Client: This site on a bacterial thioesterase mixes positively charged side chains, small hydrophobic patches and exposed loop backbone. How does a binder satisfy all three at once?

The target sequence is: MPLVWGWCYNVYMTFEVINNPEFLRHSGFTQSEFKQLDALYLRAAAAKVLNYRSVECDFDEGVVSYTYHIAETQPPYLRFVISKTGPRTIMYELFQAKKGRIAKSGVFSRVVQRLQEEIEQLL

The starting minibinder, of 84 residues, is: MSEKEREAVERFRALLEELLEVERELARPGLSSEEFNALFARKVSILERIEGIEEVIFRETAGGEAYEALMEAINEFNRRAAAQ

Consultant: We can compare each variant with the incumbent, the best design so far. Every structure and outcome here is a computational prediction, and none is a measurement.

Client: What happens with E51R, in the binder's second helix?

Consultant: It scores far below the starting design. Binder E51 lies against target R110 and forms salt bridges with R110 and R114, whereas the variant has no reliable pose. Arginine probably turns that attraction into repulsion.

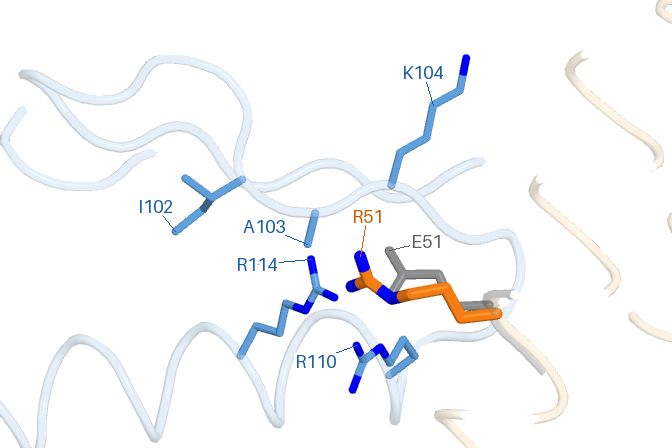
E51R, overlaid on the earlier pose near target K104, R110 and R114, with the old side chain gray, the new one orange and target residues blue. Throughout, dashed lines are the polar contacts of just the one model drawn; some don't hold up in repeat predictions, and the text doesn't count them.

Client: And E48Y/F77Q?

Consultant: Computed binding goes down sharply. Binder E48, in the second helix, only grazes target R110, and F77, in the third, only grazes target V107. The variant cannot be placed with confidence, and neither replacement can be blamed separately.

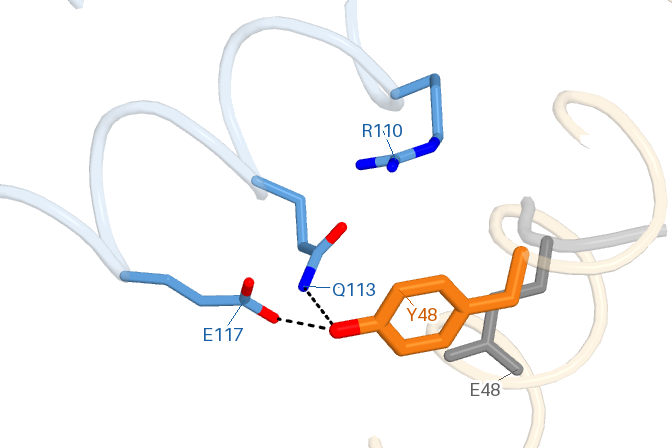
E48Y beside target R110, Q113 and E117.

Client: What about F77Y alone?

Consultant: It ranks far higher and becomes the incumbent. Tyrosine keeps the light touch on target V107 and also brushes S109, while binder E51 gains packing against target K104. A hydroxyl may suit this partly polar spot, but such small contact changes hardly explain so large a gain.

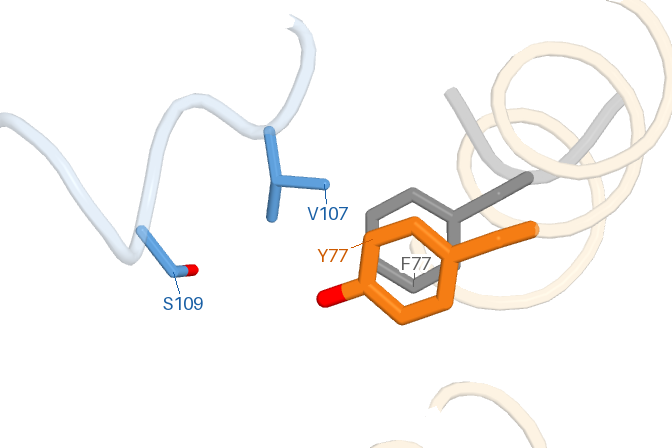
F77Y with target V107 and S109.

Client: How does K4R/I74A fare on that background?

Consultant: It is a better predicted binder, and both replacements carry forward. Position 4, in the first helix, has no lasting target contact either way. In the third helix, I74 rests on target G106, while A74 meets both G106 and V107. Binder F58 gains contact with target K104 as E51 loses it, binder M71 reaches G106, and binder N75 gains a hydrogen bond to the target's I90 backbone. The smaller side chain may let the helix settle against the loop, though I74A is not tested alone.

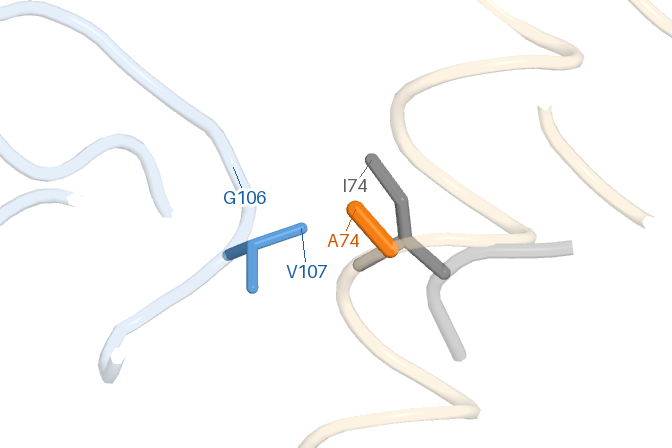
I74A against target G106 and V107.

Client: What does N75R do, next along that helix?

Consultant: It ranks about level, so the incumbent stays. Binder N75 touches target T89 and hydrogen-bonds to the backbone of I90 and G106. Arginine instead lies against target R88, bringing like charges together, while binder M71 gains contact with I90. The new packing may offset the lost bonds.

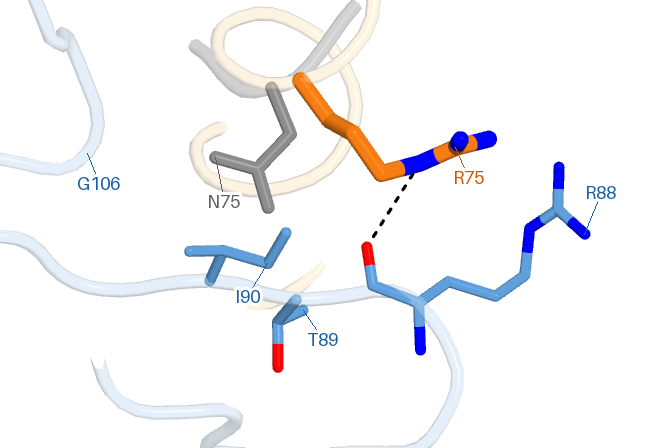
N75R among target R88, T89, I90 and G106.

Client: And L47V, in the second helix?

Consultant: This variant scores far below the incumbent. Binder L47 nestles against target S109, R110 and Q113, and with valine no dependable pose emerges. Valine is shorter and less comfortable in a helix, so lost reach or a weakened helix could be responsible.

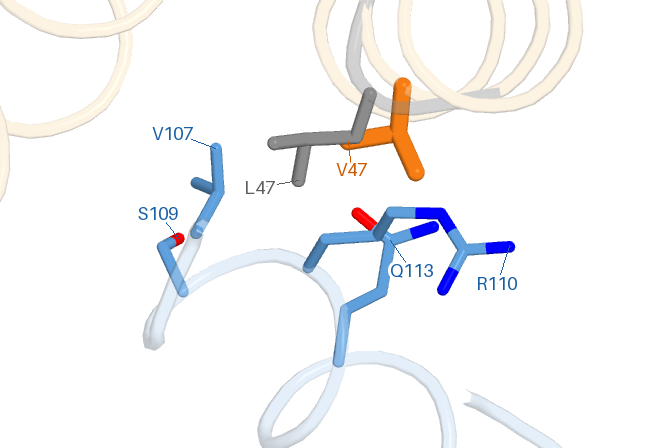
L47V facing target S109, R110 and Q113.

Client: What comes of I50W/N78Y?

Consultant: It is a much poorer predicted binder. Binder I50 skims target V107, and binder N78 hydrogen-bonds to the backbone of target G106 and F108. The variant's placement is uncertain. Two large rings may crowd the interface, but this pair cannot separate their effects.

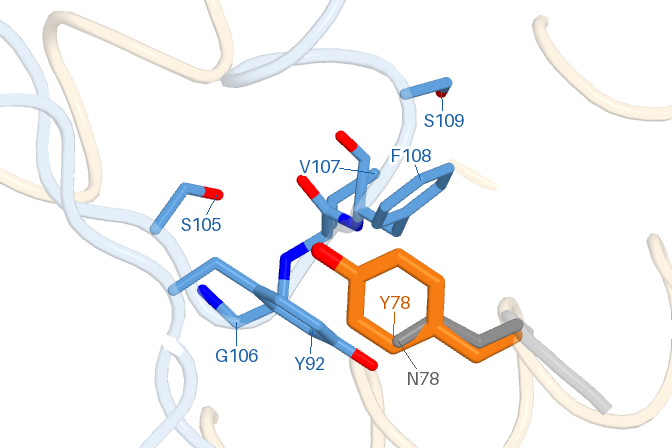
N78Y, overlaid on the earlier pose near target Y92, G106, V107 and F108.

Client: How about Y77M?

Consultant: Computed binding is essentially unchanged, and tyrosine stays. Methionine gives up the packing on target V107, but binder E23 gains a hydrogen bond to target S109, and binder N78 bonds to target Y92 and leans on F108. These may compensate, and the tyrosine hydroxyl appears dispensable in this background.

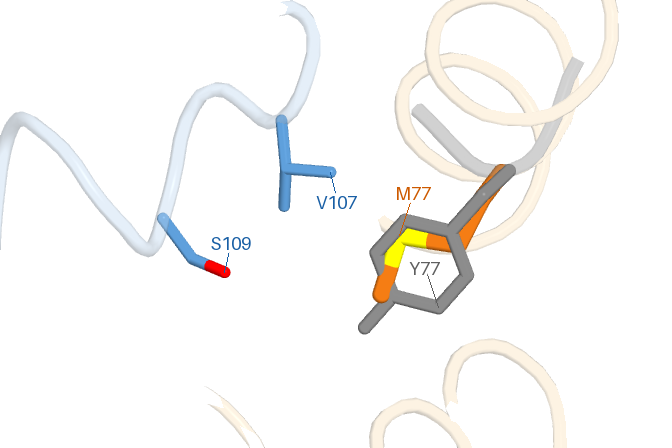
Y77M near target V107 and S109.

Client: What of F58Y, in the second helix?

Consultant: It ranks lower. Either ring lies against target M91 and K104. Elsewhere, binder E54 gains a salt bridge to target R110 but loses its hydrogen bond to the G106 backbone, and binder M71 also loses G106. The added hydroxyl may shift the binder's seat on that loop.

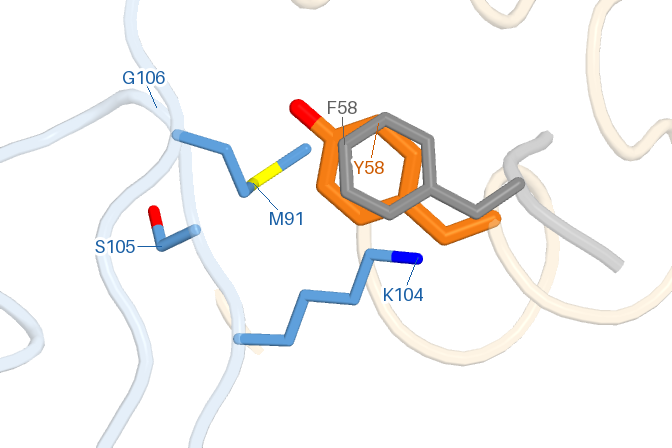
F58Y beside target M91, K104 and G106.

Client: And L47D/I50L?

Consultant: Computed binding goes down steeply. Aspartate only brushes target R110 and Q113, where L47 fits against both and S109. Binder L50 now meets R110, while E51 loses its packing there. A new salt bridge from binder E54 to R110 and contact from binder N78 to target V107 do not rescue it. Losing L47 is a plausible cause, given L47V, but I50L may contribute.

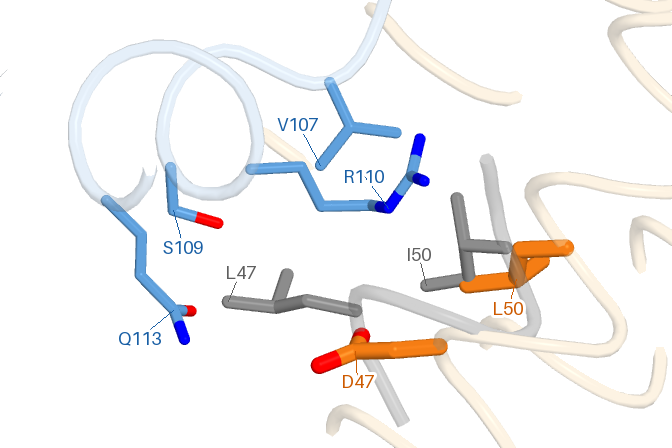
L47D/I50L with target V107, S109, R110 and Q113.

Client: What does L19I do, in the first helix?

Consultant: It scores about the same and is not kept. Binder L19 has only glancing contact with target V107 and S109, and isoleucine has nothing steady. Hydrogen bonds appear from binder Y77 to target S109 and from binder N78 to target Y92, without evident benefit.

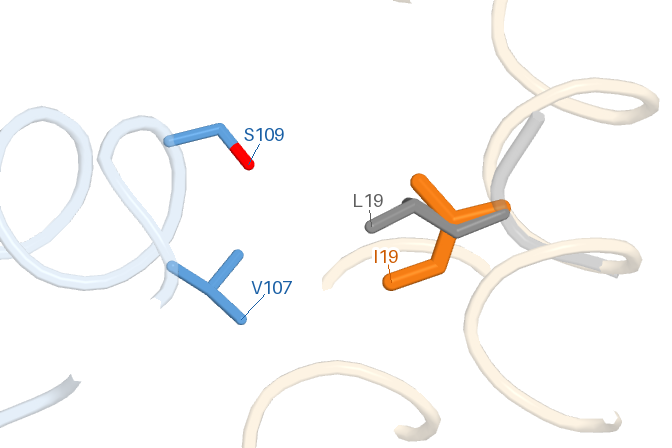
L19I near target V107 and S109.

Client: And T61S, in the loop between the second and third helices?

Consultant: It scores above the incumbent and takes its place. Neither threonine nor serine makes sustained contact with the target, so the contacts do not explain the gain. An effect on the binder's own loop shape is possible.

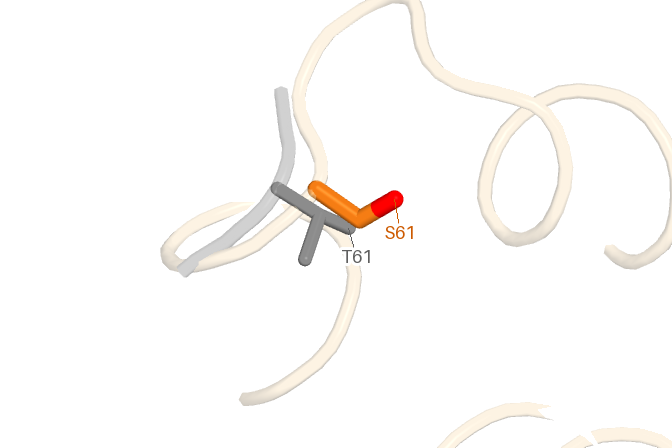
T61S, with no target residue close enough to be drawn.

Client: How does A81R compare, in the third helix?

Consultant: It is a poorer predicted binder. Alanine has no stable target contact, while arginine hydrogen-bonds to target S109, which also gains contacts from binder E23, L47 and Y77. However, binder N75 loses its bond to the target's G106 backbone. N75R loses that bond at no clear cost, so the cause is uncertain, but extra contacts evidently need not help.

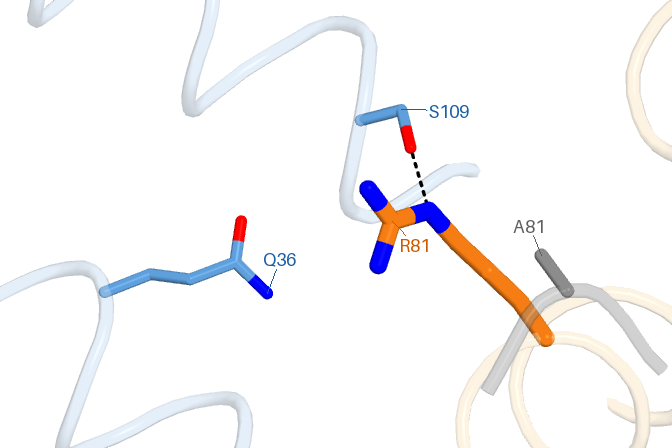
A81R with target Q36 and S109.

Client: What about L19N?

Consultant: The ranking hardly moves, and leucine remains. Asparagine loses the faint contacts with target V107 and S109, and binder L47 slips off target Q113. Together with L19I, this suggests that position 19 contributes little to the interface.

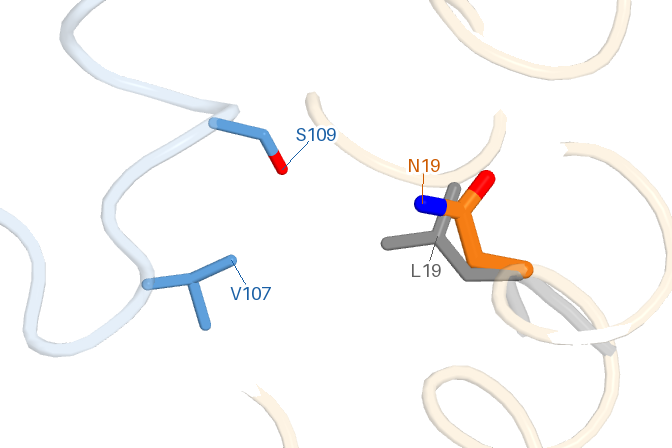
L19N near target V107 and S109.

Client: And E51I/Y67E?

Consultant: That pair ranks far lower. Isoleucine still lies against target R110 but cannot form the salt bridges to R110 and R114. In the third helix, binder Y67 rests on target M91, which glutamate scarcely reaches, and binder L47 also loses target Q113. Lost charge pairing would agree with E51R, though lost aromatic packing could matter too.

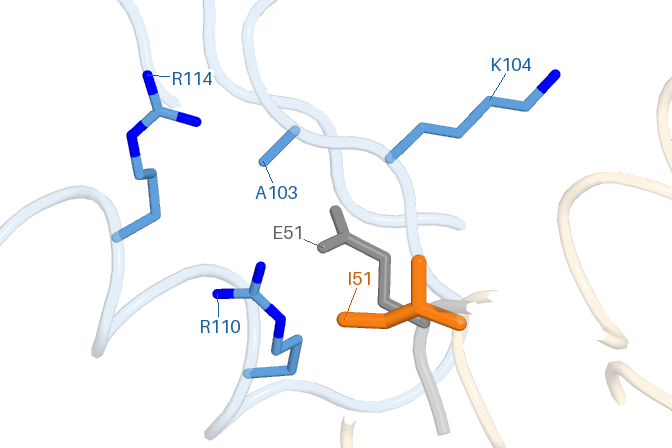
E51I beside target K104, R110 and R114.

Client: What does N78Y do by itself?

Consultant: It scores far below the incumbent. From the third helix, binder N78 hydrogen-bonds to the backbone of target G106 and F108 and lies against F108. Tyrosine yields no trustworthy pose, probably because its bulky ring cannot reproduce the small amide's bonds. This replacement could account for the I50W/N78Y result, leaving the effect of I50W unknown.

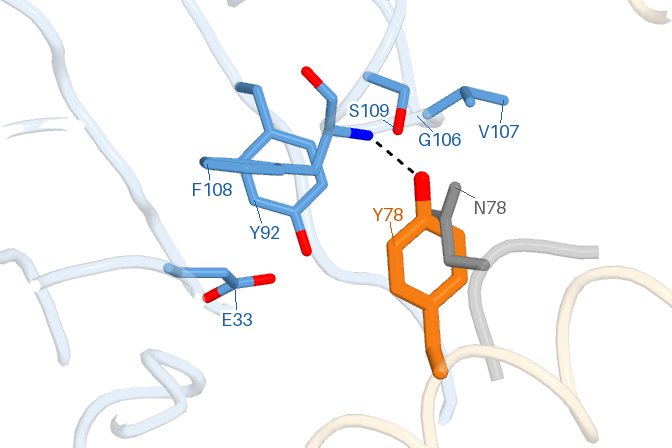
N78Y among target Y92, G106, V107 and F108.

Client: How does L47D/E68N fare?

Consultant: Computed binding goes down a long way. Aspartate trades leucine's packing on target R110 and Q113 for a salt bridge and a backbone hydrogen bond with R110, and binder K43 gains a bond to Q113. Position 68, in the third helix, just skims target T89 either way. E68N cannot be excluded, but all the variants at 47 fit the idea that leucine's packing is hard to replace, even with a complementary charge.

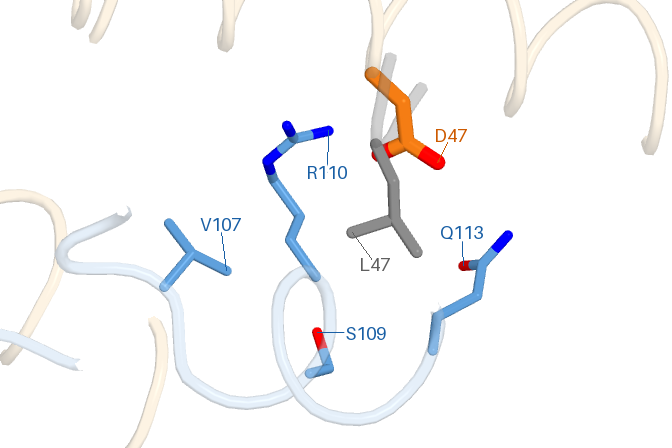
L47D facing target S109, R110 and Q113.

Client: And F58S?

Consultant: It ranks lower than the incumbent. Phenylalanine covers target M91 and K104, whereas serine keeps no regular contact. With F58Y also lower, this patch seems to prefer a large, wholly nonpolar side chain against the methionine and the lysine's carbon chain.

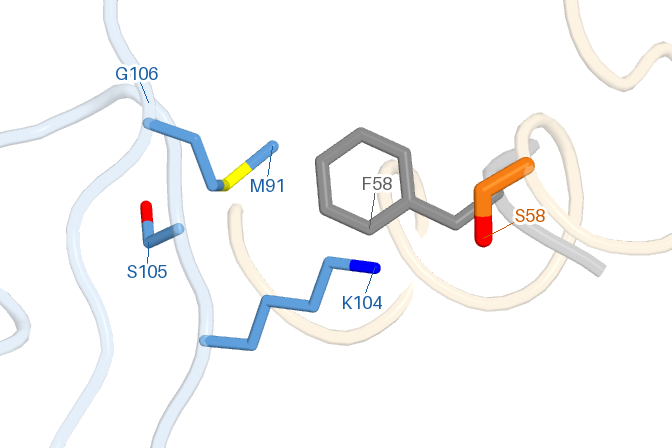
F58S beside target M91 and K104.

Client: Which design comes out best overall?

Consultant: The one carrying K4R/T61S/I74A/F77Y, which ranks far higher than the start and has a confidently predicted interface.

Its sequence is: MSEREREAVERFRALLEELLEVERELARPGLSSEEFNALFARKVSILERIEGIEEVIFRESAGGEAYEALMEAANEYNRRAAAQ

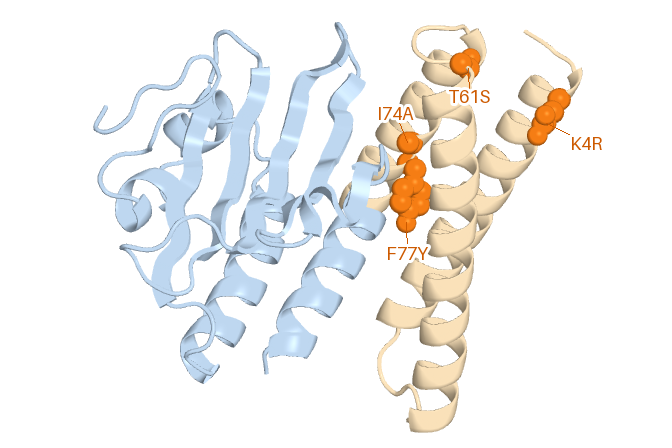
The whole final complex, with the target pale blue, the binder pale orange and the side chains of K4R/T61S/I74A/F77Y as orange spheres.

Client: So what does this target want from a binder?

Consultant: On the binder's second helix, the predictions favor leucine at 47 against target R110 and Q113, glutamate at 51 pairing with R110 and R114, and phenylalanine at 58 over M91 and K104. On the third, they favor asparagine at 78, bonding to the target backbone at G106 and F108. Tyrosine at 77 suits target V107, with methionine about equal, and a small residue at 74 seems helpful, though that evidence comes from a paired replacement.

Around these, binder E54 and N75 supply hydrogen bonds and I50, Y67 and M71 supply packing, although 75 tolerates arginine. Serine is favored at 61, away from the interface. The predictions argue against reversing the charge at 51, shortening or charging 47, adding polarity at 58, putting a bulky ring at 78, or placing arginine at 81.